Scientist: The target is a C2 domain-containing protein from Basidiobolus meristosporus: MPRGTLHIFAIEGKNLKNVEFMGKSDPYLVLHLDSANKQQTDSKKDTLNPAWQQRFTFDVYEGNNELQVECLDKERTGKDELIGSISIPLNEVFSSGSEVDKWYPIQDKKGKDAGELHIALKFVQ

The starting binder is a nanobody: QVQLQESGGGLVQAGGSLRLSCAASGRTDSIKRIGWFRKAPGKEREFVAAIDRRSGTIYYADSVKGRFAFSRDNAKNTVYLQMNSLKPEDTAVYYCVAADVESLSPSVVDVTFYWGQGTQVTVSS

Modelled complex:
């Protein structure tokens, strides 16, 4: 049985890393608590400051202690390109009883700044 | 690692021509895109021309279309920028830039940009 439900409001990104030579990235988010169940936003075309404003829910099980968020550049053909990622610890939102609404810095694979994500989290038992 | 070495810059009168070269060395097999950016004093760095190595598609900034021609010699891991009908506003440091990719999963890659040291192009009136 799940411990409860994590509610996620994926609001926007700011100053995201541009992985394109010409034009801007087409950013979207992939969110998961474990590798078996991933959800994603729509992509936003040609912007480094996307506004997704999309909501998600995940059932939370024992061992689901972090929200993985990957920001990707959508490609029409071939593989999508990583902009940056973050692992968000869920201990605050689990203990809080209220919404945790923050800007989260993301990093690329080299550990360099890749922008920020605005995400609100709430845990409902 | 990828190293990029530019050459071919110099001083030329308006209406003249120059040919820039960029030799790539190191781990070049994974370079997805390679091309040219330029930086003029008091201006932001701007895209000039590039090739997507898989599709062979060549892209030009509007400001150089019809005047600049991009070419490559894959045997030498070298790209060229033929710059014709040069104008004083083409004066800048020209940088070779490569987008190198590394597979993260079957569907996602990480992109790293490598920059050359730059070569000065000065166009006198």
């Amino acid at each position: 049985m799940p411990r409860g439900t994590l509610h996620i409001f994926a609001i926007e990104g700011k100053n995201l890393k541009n992985v394109e030579f010409m034009g801007k990235s087409d950013p979207y988010l992939v969110l998961h608590l474990d590798s078996a169940n991933k959800q994603q936003t729509d992509s936003k075309k040609d912007t480094l400051n996307p506004a997704w404003q999309q909501r998600f829910t995940f059932d939370v099980y024992e061992g689901n202690n972090e929200l993985q968020v990957e920001c990707l550049d959508k490609e029409r053909t071939g593989k999508d390109e990583l902009i940056g990622s973050i692992s968000i610890p869920l201990n605050e939102v689990f203990s809080s009883g209220s919404e945790v609404d923050k800007w989260y810095p993301i990093q690329d694979k080299k550990g360099k700044d890749a922008g920020e994500l605005h995400i609100a989290l709430k845990f409902v038992q | 690692q990828v190293q990029l070495q530019e050459s071919g810059g110099g001083l030329v009168q308006a209406g003249g021509s120059l040919r820039l070269s960029c030799a790539a060395s190191g781990r070049t097999d994974s370079i997805k895109r390679i091309g040219w950016f330029r930086k003029a004093p008091g201006k932001e760095r701007e895209f000039v021309a590039a090739i997507d190595r898989r599709s062979g598609t060549i892209y030009y900034a509007d400001s150089v279309k019809g005047r600049f021609a991009f070419s490559r010699d894959n045997a030498k891991n070298t790209v060229y920028l033929q710059m014709n009908s040069l104008k004083p506003e083409d004066t800048a440091v020209y940088y070779c830039v490569a987008a190198d990719v590394e597979s993260l999963s079957p569907s996602v890659v990480d992109v790293t940009f490598y920059w050359g040291q730059g070569t000065q192009v000065t166009v006198s009136s």

Where do they meet?

Colleague: The binder's CDR3 runs along target residues K79 to L82 and reaches K109 and K110, while CDR and framework side chains surround F21 on a target loop. Numbering is sequential along each chain. None of these binders has been made or assayed; structures and outcomes alike are predictions.

Scientist: Each round mutates the template, our best design so far. Should I expect S107Y with D110V, both in CDR3, to boost binding?

Colleague: No, expect a decline. Y107 keeps the backbone hydrogen bond to target D80. V110 packs against target L82 and K109 but gives up the salt bridge to K110, and binder S103 loses its hydrogen bond to target K79. The added packing may not repay those polar losses.

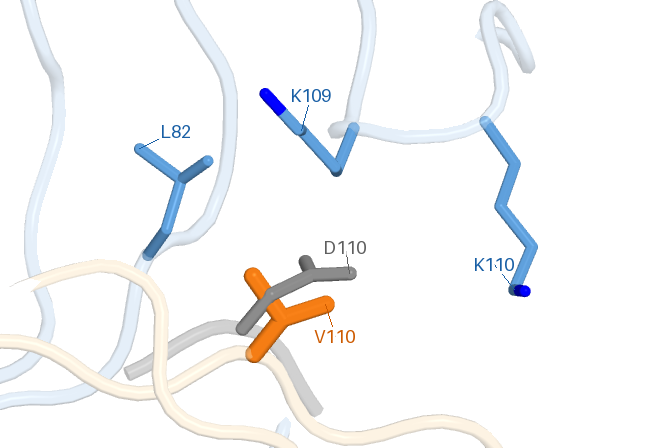
D110V beside target L82, K109 and K110, with the old side chain gray, the new one orange and target residues blue. In every panel, a dashed line is a polar contact in that particular model; the text follows the consensus of the predictions, so the two can differ.

Scientist: How does L104T with T112I, also in CDR3, stack up against the template?

Colleague: Behind it in predicted binding. The shorter T104 still touches target K109 but leaves L82. I112 has no hydroxyl to hydrogen-bond with target K110 and only grazes it. Either loss could matter, despite a new backbone hydrogen bond from binder P106 to target K79.

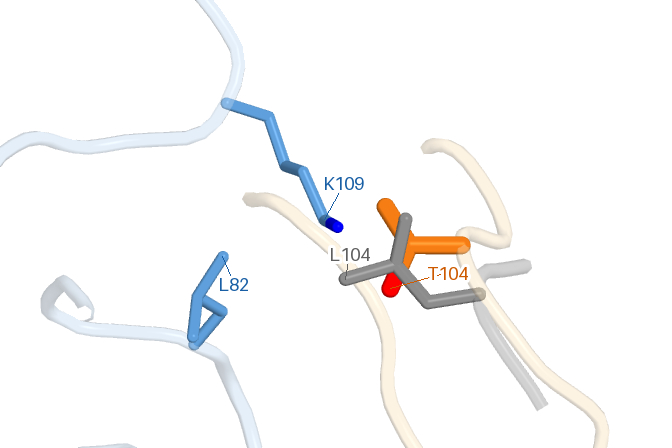
L104T with target L82 and K109.

Scientist: Does R33Y in CDR1, together with L104G, make this binder stickier?

Colleague: No, it is predicted to be much less sticky, with no reliable pose. The pair removes an arginine that packs on target F21, hydrogen-bonds to the V19 backbone and forms salt bridges with E20, E75 and E81. It also removes the leucine lying against target L82 and K109, so the blame can't be divided.

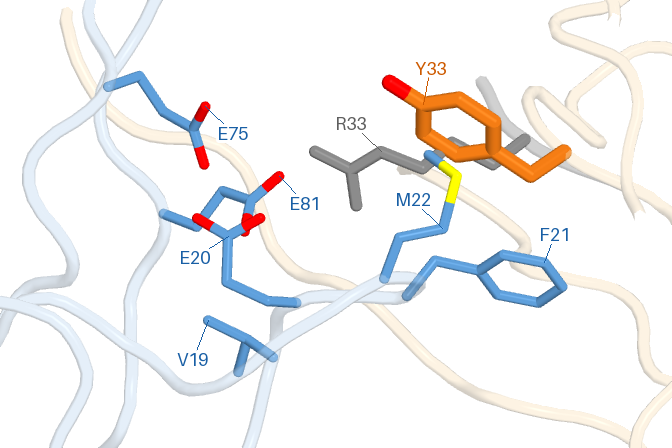
R33Y with target V19, E20, F21, M22, E75 and E81.

Scientist: Is R33I with S107T expected to increase affinity?

Colleague: Yes, an increase is expected, and this becomes the template. I33 keeps only the packing on target F21, while T107 retains the backbone bond to target D80. The arginine's salt bridges are evidently dispensable here. A compact hydrophobe may suit F21, or threonine may favor an extended backbone; the two effects aren't separated.

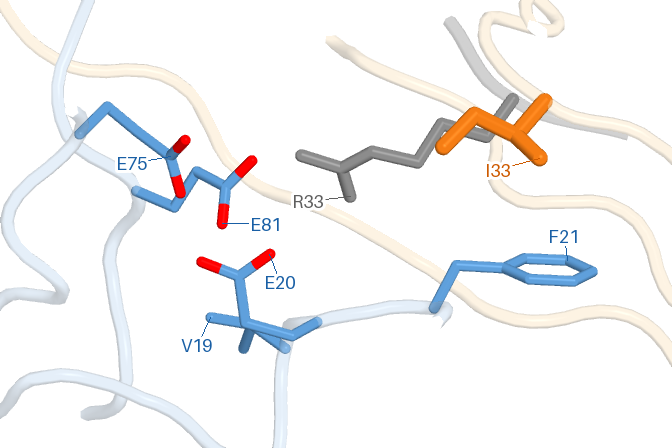
R33I with target V19, E20, F21, E75 and E81.

Scientist: Suppose someone swaps in D100W, in CDR3. Is that an upgrade?

Colleague: Yes, a predicted upgrade, and it joins the template. Neither side chain makes lasting contact with the target, so the contacts don't explain the gain.

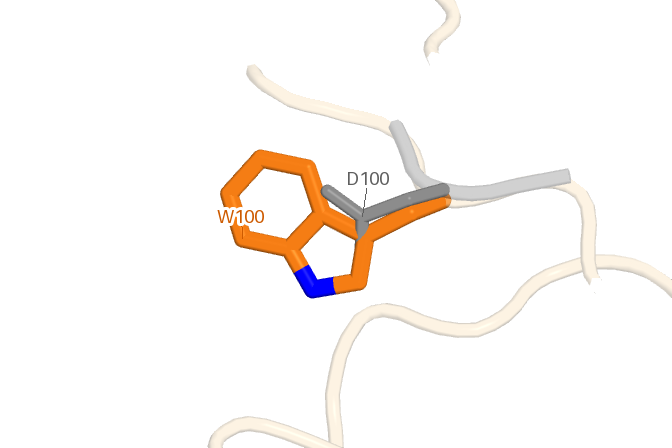
D100W, with no target residue near enough to draw.

Scientist: Should I expect F113W, late in CDR3, to boost binding?

Colleague: No, expect a steep decline. The phenylalanine rests against target V19, E20 and F21, whereas the tryptophan variant has no dependable pose. The larger ring probably doesn't fit there.

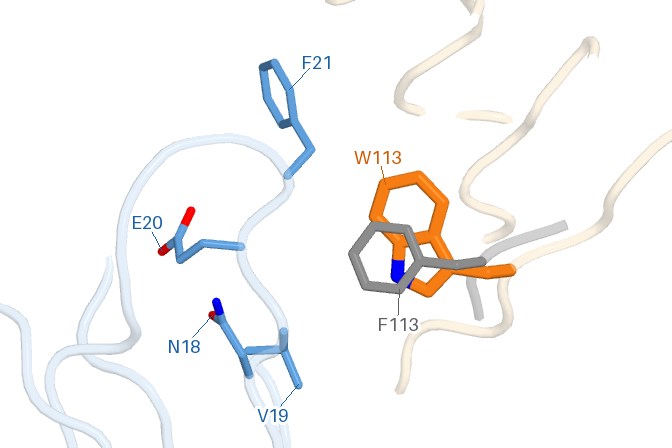
F113W with target N18, V19, E20 and F21.

Scientist: How does its neighbor, Y114R, compare with the template?

Colleague: Far behind in predicted binding. Neither residue touches the target consistently, so the contacts offer no explanation. The tyrosine might support the shape of CDR3.

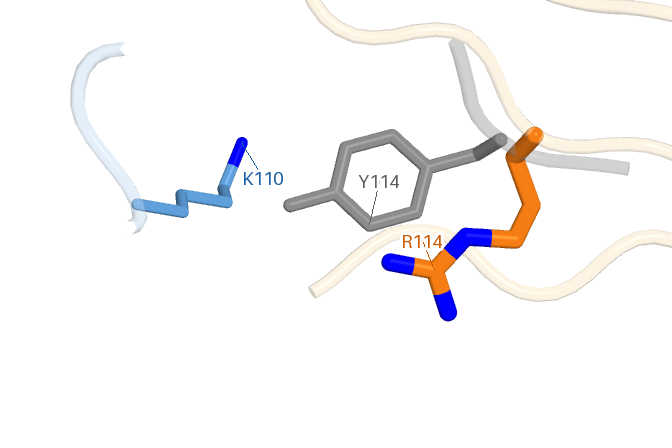
Y114R with target K110.

Scientist: Does V108T with V109G, in the middle of CDR3, make it stickier?

Colleague: No, far less sticky by prediction, and the pose becomes uncertain. In the template, V108 packs against target L72 and L82. V109 lies on target K79 and E81 and pairs backbone to backbone with D80 and L82. Threonine adds polarity to a greasy contact and glycine adds flexibility, so either could undo this strand-like pairing.

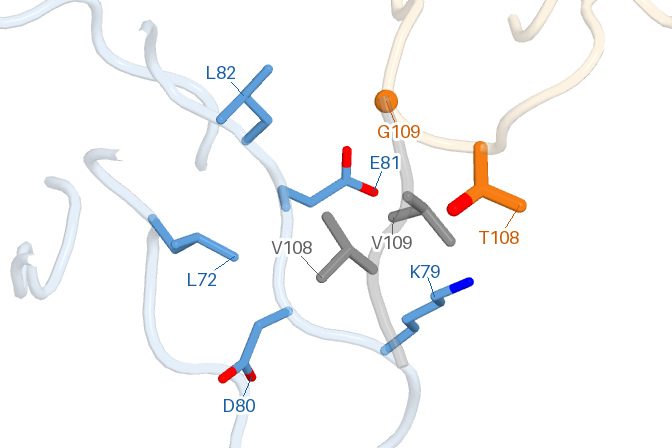
V109G and V108T with target L72, K79, D80, E81 and L82.

Scientist: Is V97I, at the base of CDR3, with V108F expected to increase affinity?

Colleague: No, a large decrease is expected. I97 still packs on target F21, and F108 reaches target E70 as well as L72 and L82. Binder P106 gains a backbone bond to target K79, but T107 loses its own to D80. The extra bulk may be displacing the loop.

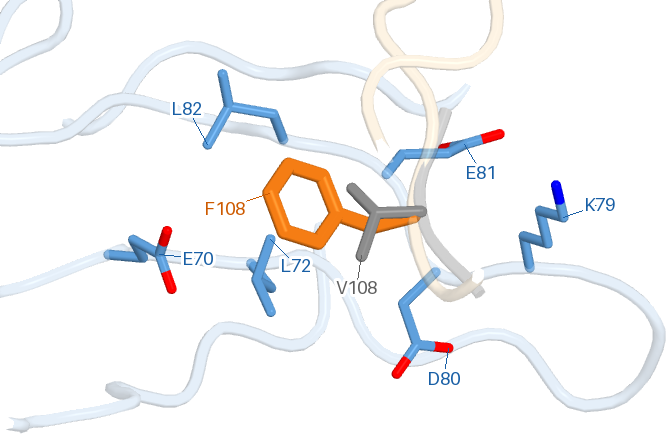
V108F with target E70, L72, K79, D80, E81 and L82.

Scientist: Suppose we swap in A99E and S105R, both in CDR3. An upgrade?

Colleague: Yes, an upgrade in predicted binding, and both enter the template. A99 only brushed target F21, and S105 only brushed K79. Now E99 packs on F21, R105 forms a salt bridge with target E70, and binder V111 gains packing on target V19. These gains seem to outweigh the like charges nearby: target E81 close to E99, and target K38 close to R105.

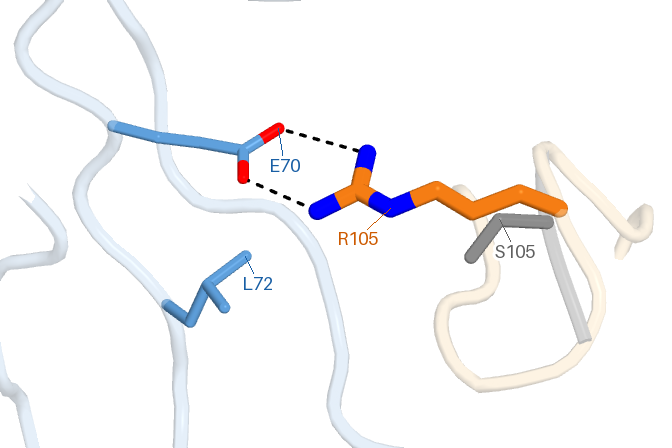
S105R with target E70 and L72.

Scientist: Should I expect I33Y with L104A to boost binding?

Colleague: No, expect a sharp decline. Y33 touches target M22 as well as F21, and binder E99 gains a hydrogen bond to the F21 backbone. But A104 leaves target L82 and hardly reaches K109. Every shortening of L104 has fared poorly, which suggests its packing matters, though each came with another mutation.

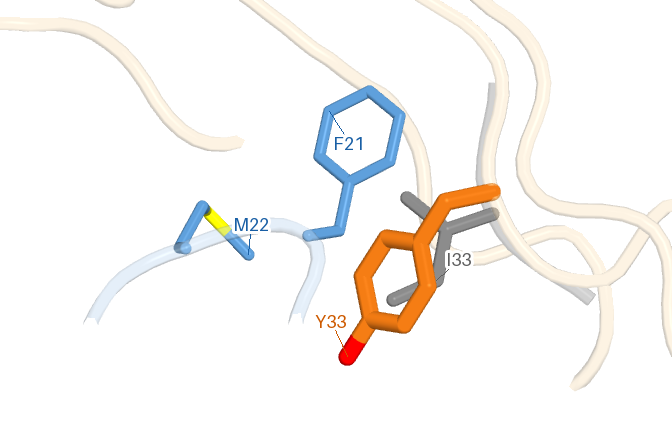
I33Y with target F21 and M22.

Scientist: How does G35I in CDR1, with V108P, stack up?

Colleague: Far behind in predicted binding, without a credible pose. G35 just grazes target F21, so isoleucine may crowd that ring. Proline could distort the paired backbone where V108 meets target L72 and L82.

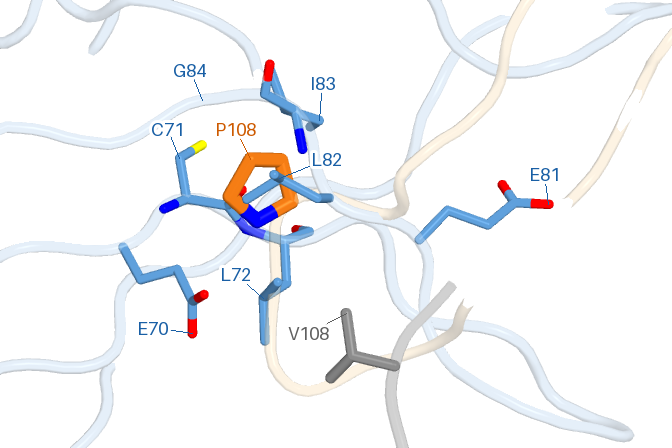
V108P laid onto the template's pose, with target E70, L72, E81 and L82 among the residues drawn.

Scientist: Does V97L with F113L make the binder stickier?

Colleague: No, the prediction is much less sticky. L97 stays on target F21, but L113 loses V19, E20 and F21 and only skims N18. Together with the tryptophan result, that suggests phenylalanine's size and flat shape suit this spot, although V97L may contribute.

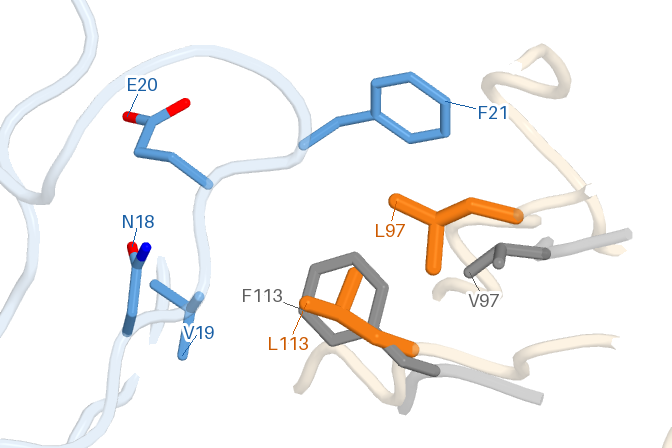
F113L and V97L with target N18, V19, E20 and F21.

Scientist: Is G35S with T107Y expected to increase affinity?

Colleague: No, a large drop is expected, and no pose is trustworthy. Even serine may be too much beside target F21. Tyrosine at binder position 107 kept the backbone bond to target D80 earlier, though that variant also declined, so neither mutation can be singled out.

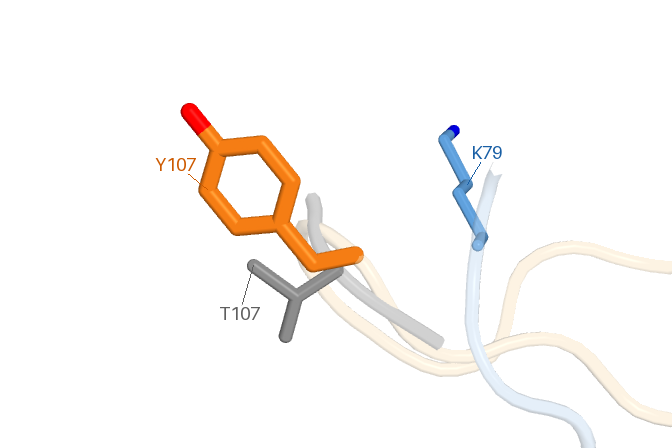
T107Y with target K79.

Scientist: Suppose someone swaps in V109H alone. Is that an upgrade?

Colleague: No, a predicted downgrade. Histidine keeps the backbone bonds to target D80 and L82 and the packing on K79, but loses the packing on E81. Binder R105 also no longer sits near target K38, yet that apparent relief brings no net gain. Valine's branched shape probably suits this strand better.

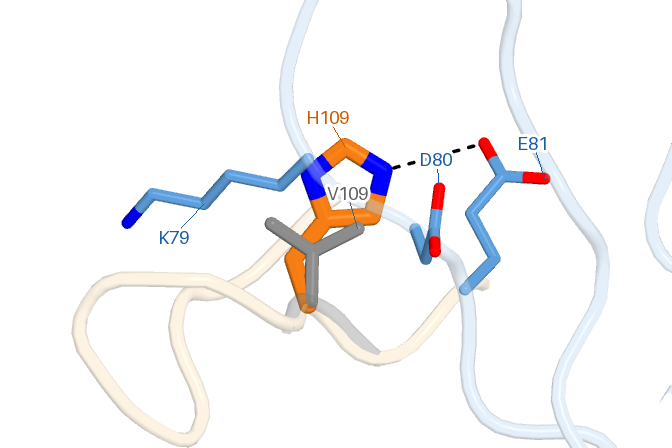
V109H with target K79, D80 and E81.

Scientist: Which design comes out best overall?

Colleague: The one carrying R33I, A99E, D100W, S105R and S107T, predicted with a confident interface to bind far better than the start: QVQLQESGGGLVQAGGSLRLSCAASGRTDSIKIIGWFRKAPGKEREFVAAIDRRSGTIYYADSVKGRFAFSRDNAKNTVYLQMNSLKPEDTAVYYCVAEWVESLRPTVVDVTFYWGQGTQVTVSS

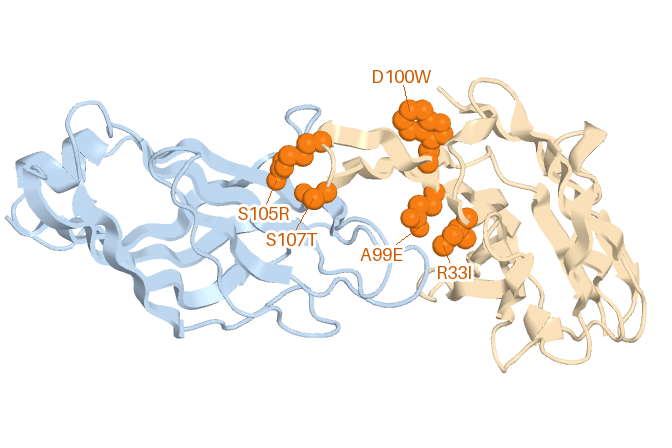
The final complex, with the target pale blue, the binder pale orange and side chains that differ from the start as orange spheres.

Scientist: So what does this target want from a binder?

Colleague: The predictions favor close, mostly hydrophobic packing around target F21, from binder I33, F37, F47, A50, V97 and F113, with glycine kept at 35. They also favor CDR3 backbone pairing with target D80 and L82 through T107 and V109, while V108 and L104 cover the nearby target leucines.

Polar side chains suit the edges: binder R105 meets target E70, E102 meets K109, and T112 meets K110. E99 is accommodated beside target F21, and W100 and Y114 are favored despite lacking steady contacts.

The single mutations argue against tryptophan at binder position 113, arginine at 114 and histidine at 109. Less certainly, the pairs argue against shrinking L104, enlarging G35 or V97, replacing V108, and tyrosine at 33 or 107.